The target is a FliG C-terminal domain-containing protein from Pseudomonadota.

Target sequence: KLAPLPENLVDVDDRSIQRLLQEVDSESLLIALKGAEQPLREKFLRNMSQRAADILRDDLANRGPVRLSQVENEQKAILLIVRRLAETGEMVIGSGEDTYV

Starting binder sequence: SELERLIREARELLAGDVDADRYARLWRRAVRAIYRVRRGAARGRPGGSPENVALARELSRLMRRAWRRLLND

Backbone model:
Amino acid sequence: KLAPLPENLVDVDDRSIQRLLQEVDSESLLIALKGAEQPLREKFLRNMSQRAADILRDDLANRGPVRLSQVENEQKAILLIVRRLAETGEMVIGSGEDTYV
Amino acid sequence: SELERLIREARELLAGDVDADRYARLWRRAVRAIYRVRRGAARGRPGGSPENVALARELSRLMRRAWRRLLND
Repeated sequence: KLAPLPENLVDVDDRSIQRLLQEVDSESLLIALKGAEQPLREKFLRNMSQRAADILRDDLANRGPVRLSQVENEQKAILLIVRRLAETGEMVIGSGEDTYV
Repeated sequence: SELERLIREARELLAGDVDADRYARLWRRAVRAIYRVRRGAARGRPGGSPENVALARELSRLMRRAWRRLLND
């Protein structure tokens, strides 16, 4: 199953991911990441402090089942933030070649 | 109340360097408490009073501030 979060976020530069993280609260991020593939999870976790990443890793490992609809809702909320940041130039989406071509 | 106690704990957490273990323990309690208030307000239950909604909003704001501090650590 493909998550609503674009898989190409794994290819987005780290600075853009760091900017996105400043706008997303921890609970929304955690729930959205439960529906993400491992490479995308690691992309987000790599772009935060070790202390913050450890909190999310621990909760992802220990949290019980979450409703798919809740995952989808949180992923959609994050996608709206991504869209806003991309529209303002604060975030670059897609590969650099695709974005600039 | 539980909300007032959680708010005091959040303010204490923010008063110094945000301790990750304290944040994580407080976070789970805060999320549950906020959820209960919001659910109660949607259903017209006493736990969802305007006073509790305001407290839940303040707690959410404090927890977000603590998280941002940890992100940038």

All structures and outcomes described here are computed predictions, and none has been measured.

## Variant 1: V18Q+L70S

Predicted binding to the target is greatly reduced after V18Q+L70S. In the starting binder, loop residue V18 hydrogen-bonds through its backbone to target R51. L70, in helix 3, rests against the same arginine and makes a backbone hydrogen bond to target S49. The variant has no reliable bound structure. Serine offers far less nonpolar surface than leucine, which may matter, but the two substitutions cannot be judged separately. The starting design remains the parent sequence.

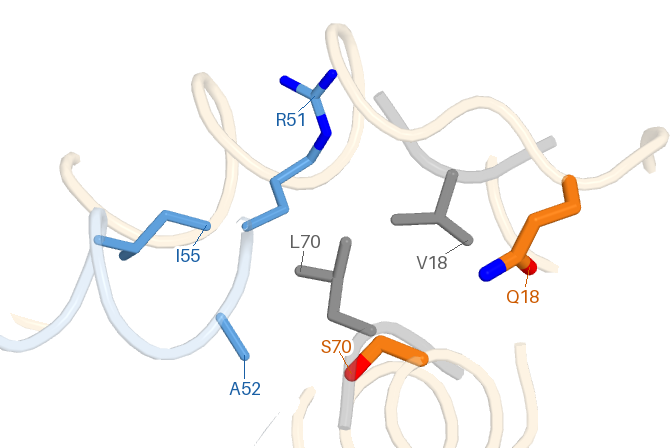
V18Q and L70S near target R51, A52 and I55, with old side chains gray, new ones orange and target residues blue. These views use one predicted model apiece and draw its polar contacts as dashes; a bond that most other predictions lack is treated as absent in the text.

## Variant 2: W27K+L70Y

Relative to the parent sequence, W27K+L70Y is predicted to strongly disfavor complex formation. Binder W27, in helix 2, hydrogen-bonds to target S26 and lies across target S26, E27, L30, I55 and D59. Lysine replaces its broad ring with a flexible, charged chain, while tyrosine adds bulk where L70 meets target R51. No dependable pose emerges, and either substitution could be responsible. Neither is kept.

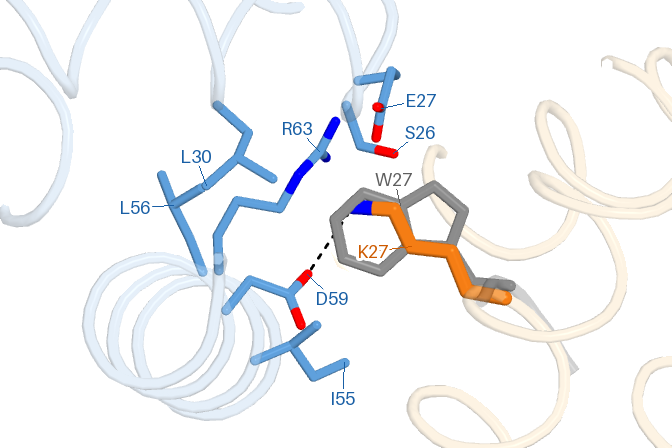
W27K beside target S26, E27, L30, I55 and D59.

## Variant 3: D19L

The computed outcome for D19L is weaker binding to the target. Binder D19 sits in the loop just before helix 2 and has no consistent contact with the target, yet the leucine variant cannot be docked with confidence. The contacts do not explain this. Aspartate often stabilizes the start of a helix, so an indirect effect is possible. D19 stays.

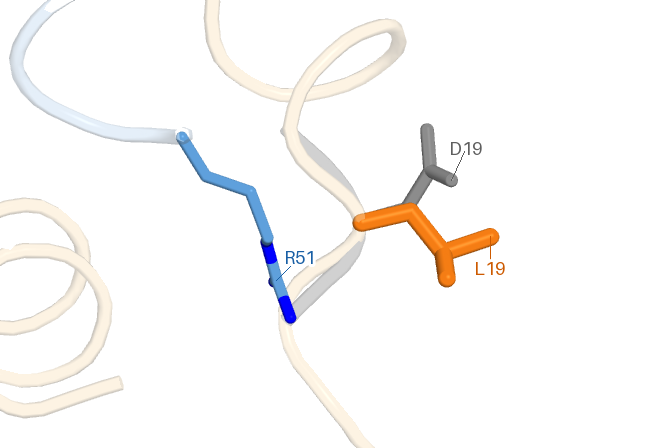
D19L shown with target R51.

## Variant 4: W67R

With W67R, the modelled binder appears to hold the target far less tightly. W67 projects from helix 3 onto target D25, S26, M48, A52 and L56, and no convincing complex forms without it. Arginine could in principle pair with D25, but it is probably a poor substitute for a large ring against methionine, alanine and leucine. The tryptophan is retained.

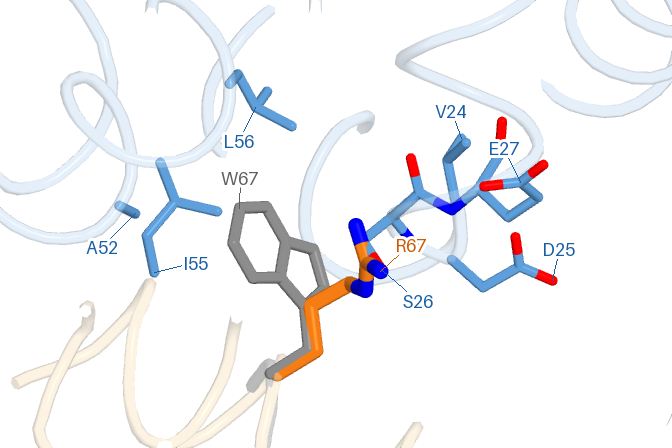
W67R laid onto the parent's pose, near target D25, S26, A52 and L56.

## Variant 5: A20V

After A20V, predicted binding falls sharply. Binder A20, early in helix 2, touches target R51. Valine adds only two methyl groups, but the binder's placement becomes uncertain. A plausible reading is that this spot has little room for anything beyond alanine, which the parent sequence keeps.

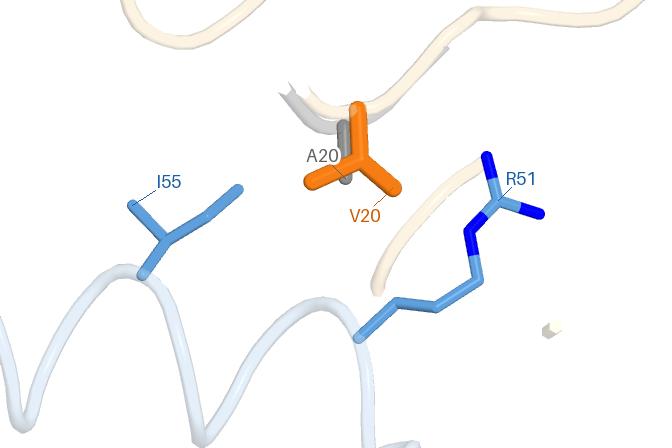
A20V next to target R51 and I55.

## Variant 6: D17K+L71Y

In the prediction, D17K+L71Y seems to work heavily against complex formation. Binder loop residue D17 forms a salt bridge with target R51, and lysine would turn that attraction into repulsion. L71, at the end of helix 3, nestles against target L21 and M48 while its backbone hydrogen-bonds to that of target S49. Tyrosine may be too bulky there. With both changes present and no trustworthy pose, the cause stays open, and the pair is dropped.

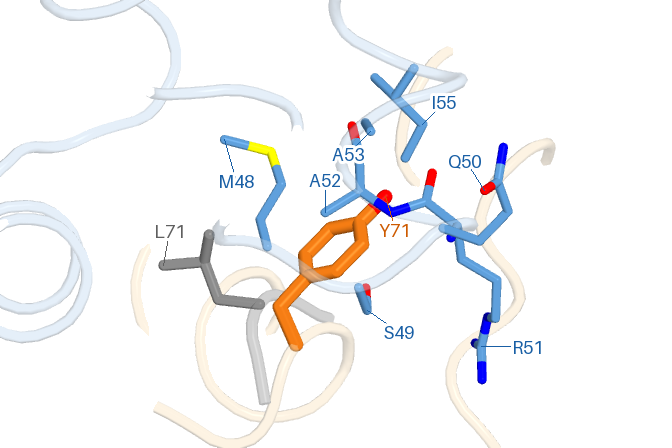
L71Y laid onto the parent's pose, near target M48, S49, R51 and A52.

## Variant 7: R28K+L71R

Much weaker binding is computed for R28K+L71R. Binder R28, in helix 2, only grazes target D59, and lysine preserves its charge. L71R is the more drastic change, bringing a charge to the nonpolar side chains of target L21 and M48. That makes it the likelier cause, though this variant gives no reliable complex and cannot separate the two. Both are discarded.

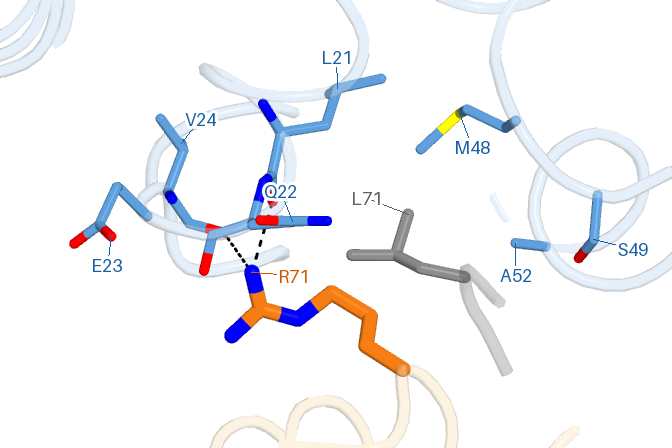
L71R among target L21, Q22, M48 and S49.

## Variant 8: Y23P+R68Q

With Y23P+R68Q, the binder appears in the model to bind less tightly. In helix 2, proline keeps the contact that Y23 makes with target I55 but loses its hydrogen bond to target S26. In helix 3, R68 hydrogen-bonds to the backbone of target Q22, whereas the shorter glutamine hardly reaches that residue.

The wider interface shifts too. Binder A24 gains contact with target D58, binder R28 forms a salt bridge with it, and binder W67 reaches target I55. Meanwhile, binder D17 and V18 lose their bonds to target R51, and binder W27 no longer rests on target S26. The gains apparently fail to cover the losses, and the parent sequence stands.

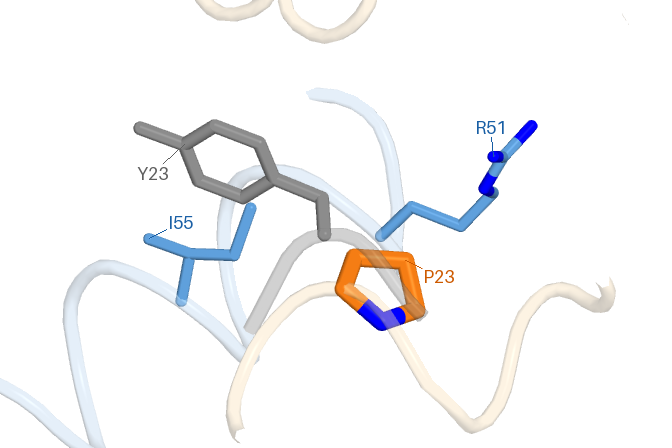
Y23P near target R51 and I55, with the old binder laid onto the new pose.

## Variant 9: R64F

Predicted binding to the target improves after R64F. Binder R64, in helix 3, forms a salt bridge with target D25. Phenylalanine gives that up and instead lies against target E23, V24 and D25, where a target helix runs into a loop. The salt bridge between binder D17 and target R51 also disappears. Exposed ion pairs compete with water and often contribute little, so burying surface under a ring may be the better trade even beside acidic residues. R64F enters the parent sequence.

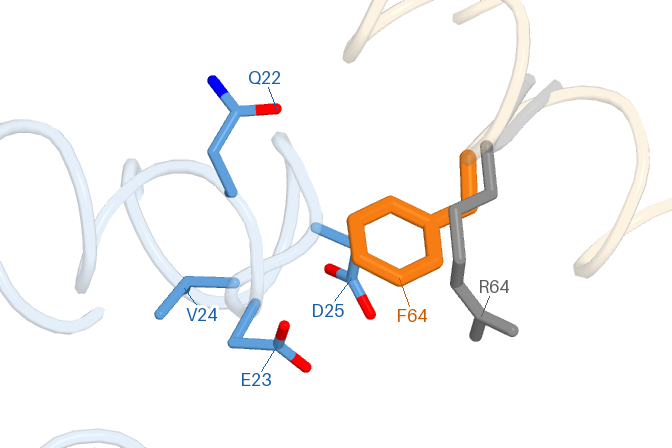
R64F alongside target Q22, E23, V24 and D25.

## Variant 10: Y23R

Relative to the new parent sequence, Y23R is expected to strongly disfavor complex formation. Binder Y23 uses both features of tyrosine, covering target I55 and hydrogen-bonding to target S26. The arginine variant has no well-defined pose. Like proline in variant 8, arginine probably cannot perform both jobs, and it may also bring positive charge near target R51. Y23 is kept.

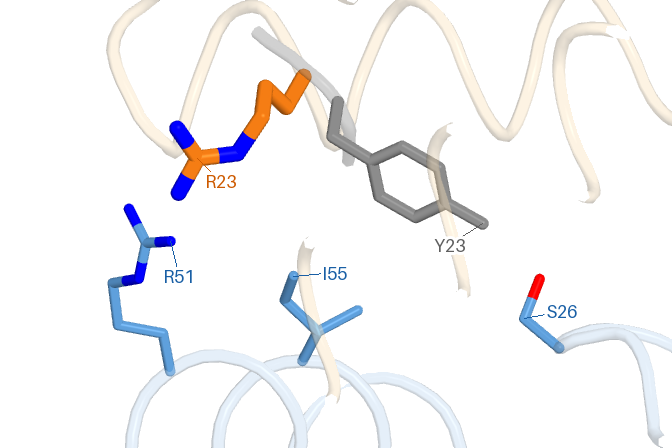
Y23R laid onto the parent's pose, with target S26, R51 and I55.

## Variant 11: L70Q

The calculation for L70Q gives far weaker binding. In the current parent, binder L70 contacts target S49 through a backbone hydrogen bond, which glutamine could also make, yet no credible complex results. That contact therefore does not explain the outcome. Together with the serine and tyrosine variants, it suggests that leucine's nonpolar shape helps position the end of helix 3. L70 remains.

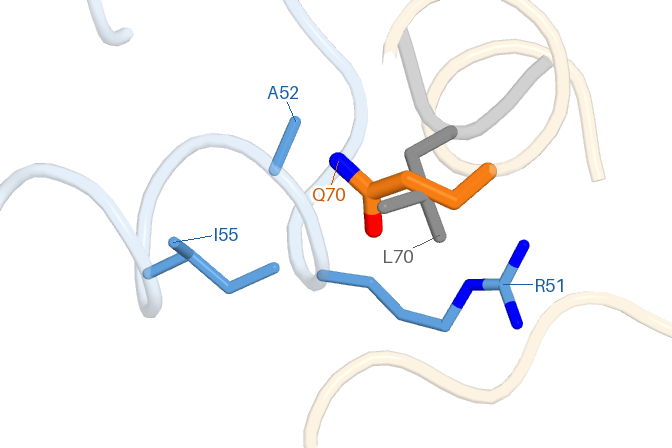
L70Q laid onto the parent's pose, near target R51, A52 and I55.

## Variant 12: L71E

With L71E, the binder is predicted to bind much less tightly. Glutamate places a carboxylate where binder L71 meets target L21 and M48, and the model finds no secure docking. Stripping water from a charge against nonpolar side chains is costly, and the backbone hydrogen bond to target S49 may be disturbed as well. The substitution is rejected.

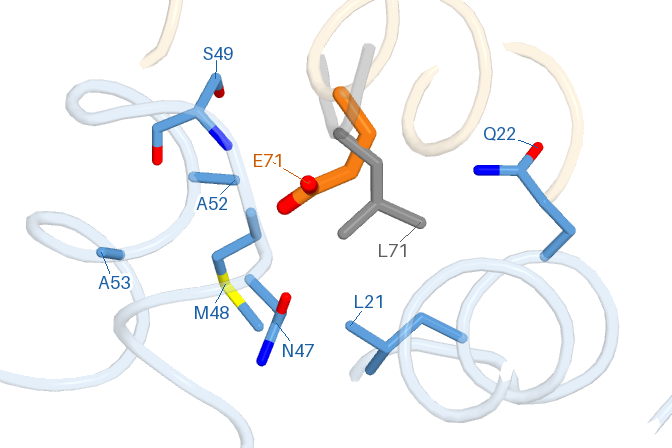
L71E laid onto the parent's pose, among target L21, Q22, M48 and S49.

## Variant 13: L71R

Modelled binding drops steeply after L71R. The substitution from variant 7 now appears alone and is enough to leave the complex without a reliable pose. Since both charges fare badly, the patch at target L21 and M48 seems to need the nonpolar fit of leucine. The parent sequence is unchanged.

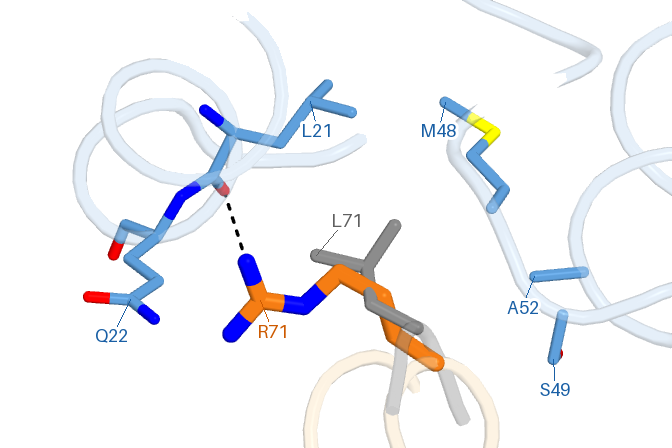
L71R beside target L21, Q22, M48, S49 and A52.

## Variant 14: W27R

Relative to the parent sequence, W27R seems to favor complex formation in the model. Arginine gives up the tryptophan's packing, including that on target L30 and I55, but keeps a hydrogen bond to target S26 and forms salt bridges with target E27 and D59. Binder R28 loses a salt bridge it has with D59 in the parent, and the new charge lies close to the like-charged target R63.

A guanidinium group can bridge several polar partners at once, which probably outweighs these costs. Lysine in variant 2 came paired with L70Y, so that result does not rule out positive charge here. W27R is carried forward alongside R64F.

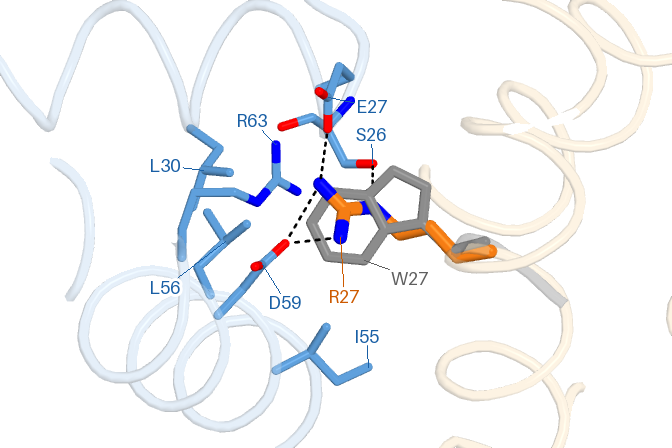
W27R with target S26, E27, L30, I55, D59 and R63.

## Variant 15: N72P+D73N

Tighter binding to the target is computed for N72P+D73N. In the binder's C-terminal tail, N72 hydrogen-bonds to target Q22 and D73 forms a salt bridge with target R51. After the change, P72 makes a backbone hydrogen bond to R51, and N73 rests on target S49. Binder R68 gains a hydrogen bond to Q22, while binder L70 now leans on R51 and bonds to it through its backbone.

Proline may stiffen the tail so that backbone carbonyls face the arginine, although neither substitution can be credited alone. Both join the parent sequence.

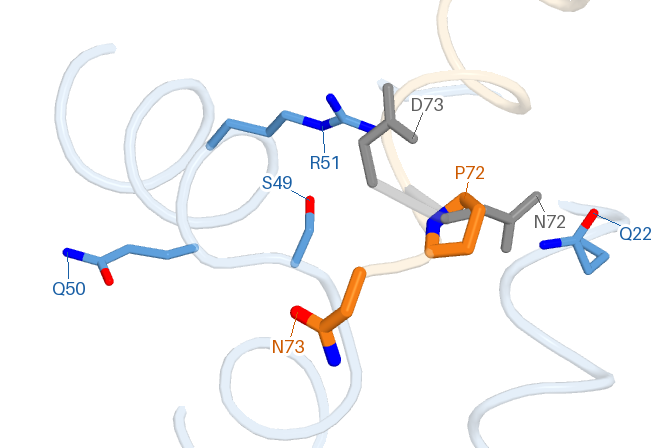
N72P and D73N near target Q22, S49, Q50 and R51.

## Variant 16: A20L

With A20L, the modelled binder appears to bind far less tightly. Binder A20 still sits against target R51, and leucine, like valine earlier, yields no dependable complex. Leucine is comfortable in helices, so crowding is a better shared explanation than poor helix formation. Alanine stays.

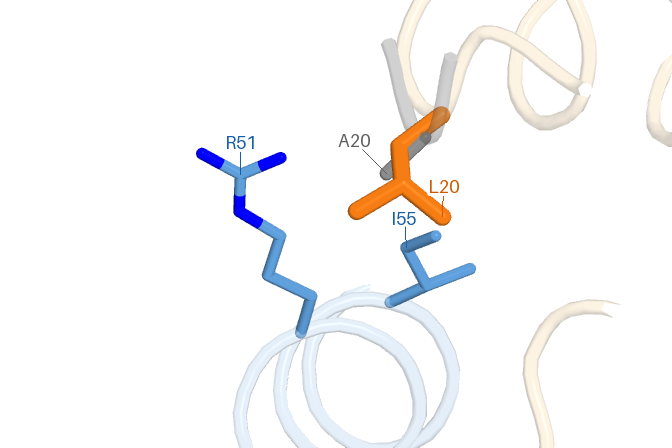
A20L close to target R51 and I55.

## Variant 17: L71Y

Predicted binding is greatly reduced after L71Y. Binder L71 now touches target Q22 as well as L21 and M48, and keeps its backbone bond to target S49. Tyrosine, this time without D17K, again leaves the pose uncertain. Its long, flat ring probably fits the space poorly, so being uncharged is not enough. It is not adopted.

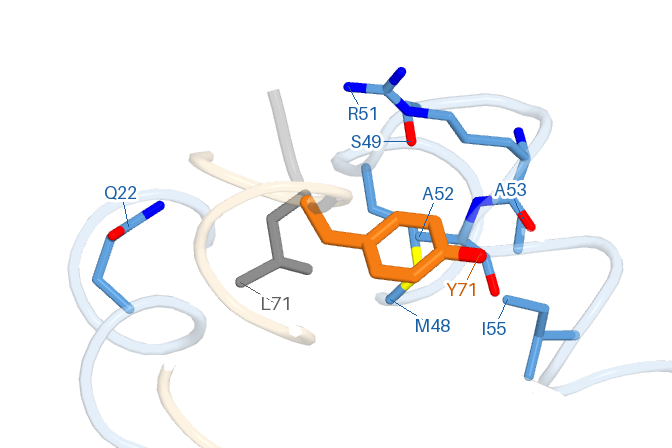
L71Y laid onto the parent's pose, near target Q22, M48, S49 and A52.

## Variant 18: L71T

Compared with the parent sequence, L71T is predicted to severely hinder complex formation. Threonine is shorter and more polar than leucine and probably cannot fill the space between target L21, Q22 and M48. No reliable bound structure is obtained. Smaller, larger and charged replacements have all fared badly, and leucine is retained.

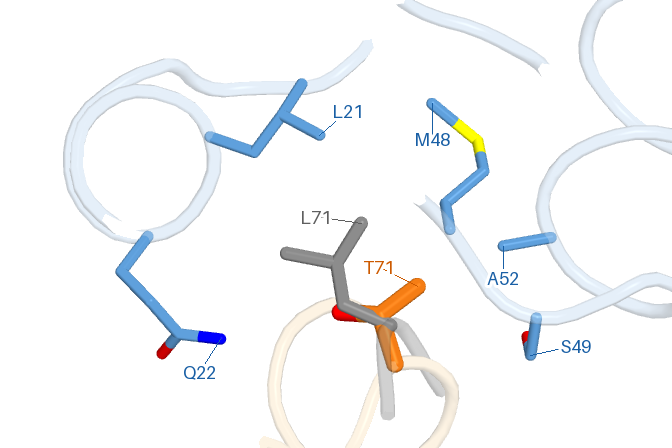
L71T laid onto the parent's pose, with target L21, Q22, M48 and S49.

## Variant 19: V31T+N73S

The computed result for V31T+N73S is weaker binding. Binder V31, in helix 2, rests on target E27, whereas threonine only brushes target E27 and R63. At the tail, serine trades the contact of N73 with target S49 for glancing ones with M48 and S49. Binder R27 also loses its salt bridge to target E27, and binder W67 slips off target D25 and L56. The loosening seems to spread into the central contacts, though either substitution could start it. Neither is kept.

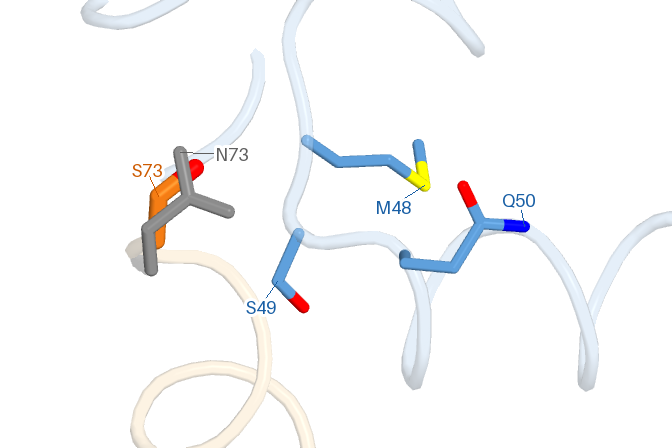
N73S beside target M48, S49 and Q50.

## The resulting design

The best design is variant 15, which carries W27R+R64F+N72P+D73N. Its interface is modelled with confidence, and it is predicted to bind far better than the starting design.

Final binder sequence: SELERLIREARELLAGDVDADRYARLRRRAVRAIYRVRRGAARGRPGGSPENVALARELSRLMFRAWRRLLPN

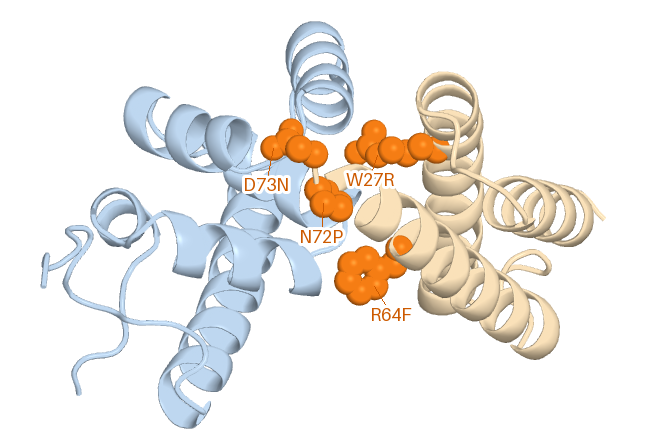
The whole final complex, with the target pale blue, the binder pale orange and the side chains that differ from the start as orange spheres.

## What the target asks of a binder

On binder helix 3, the predictions favor well-fitted nonpolar side chains: tryptophan at 67 against target M48, A52 and L56, leucine at 71 against target L21 and M48, leucine at 70 beside target R51, and phenylalanine at 64 over target E23 to D25. Backbone hydrogen bonds from binder residues 69 to 72 engage target S49 and R51, with P72 and N73 favored as a pair in the tail.

On binder helix 2, they favor a small alanine at 20, a tyrosine at 23 that reaches target S26 and I55, and an arginine at 27 between target E27 and D59. Binder V31 and R68 are worth keeping, though each was changed only in combination.

The predictions argue against enlarging binder position 20, placing arginine at 23 or 67, making 70 polar, or changing the size or charge of 71. They also disfavor leucine at 19, despite the lack of a steady contact there. Salt bridges need to be judged by their setting, since the modelled interface improves both when position 64 gives one up and when position 27 gains them.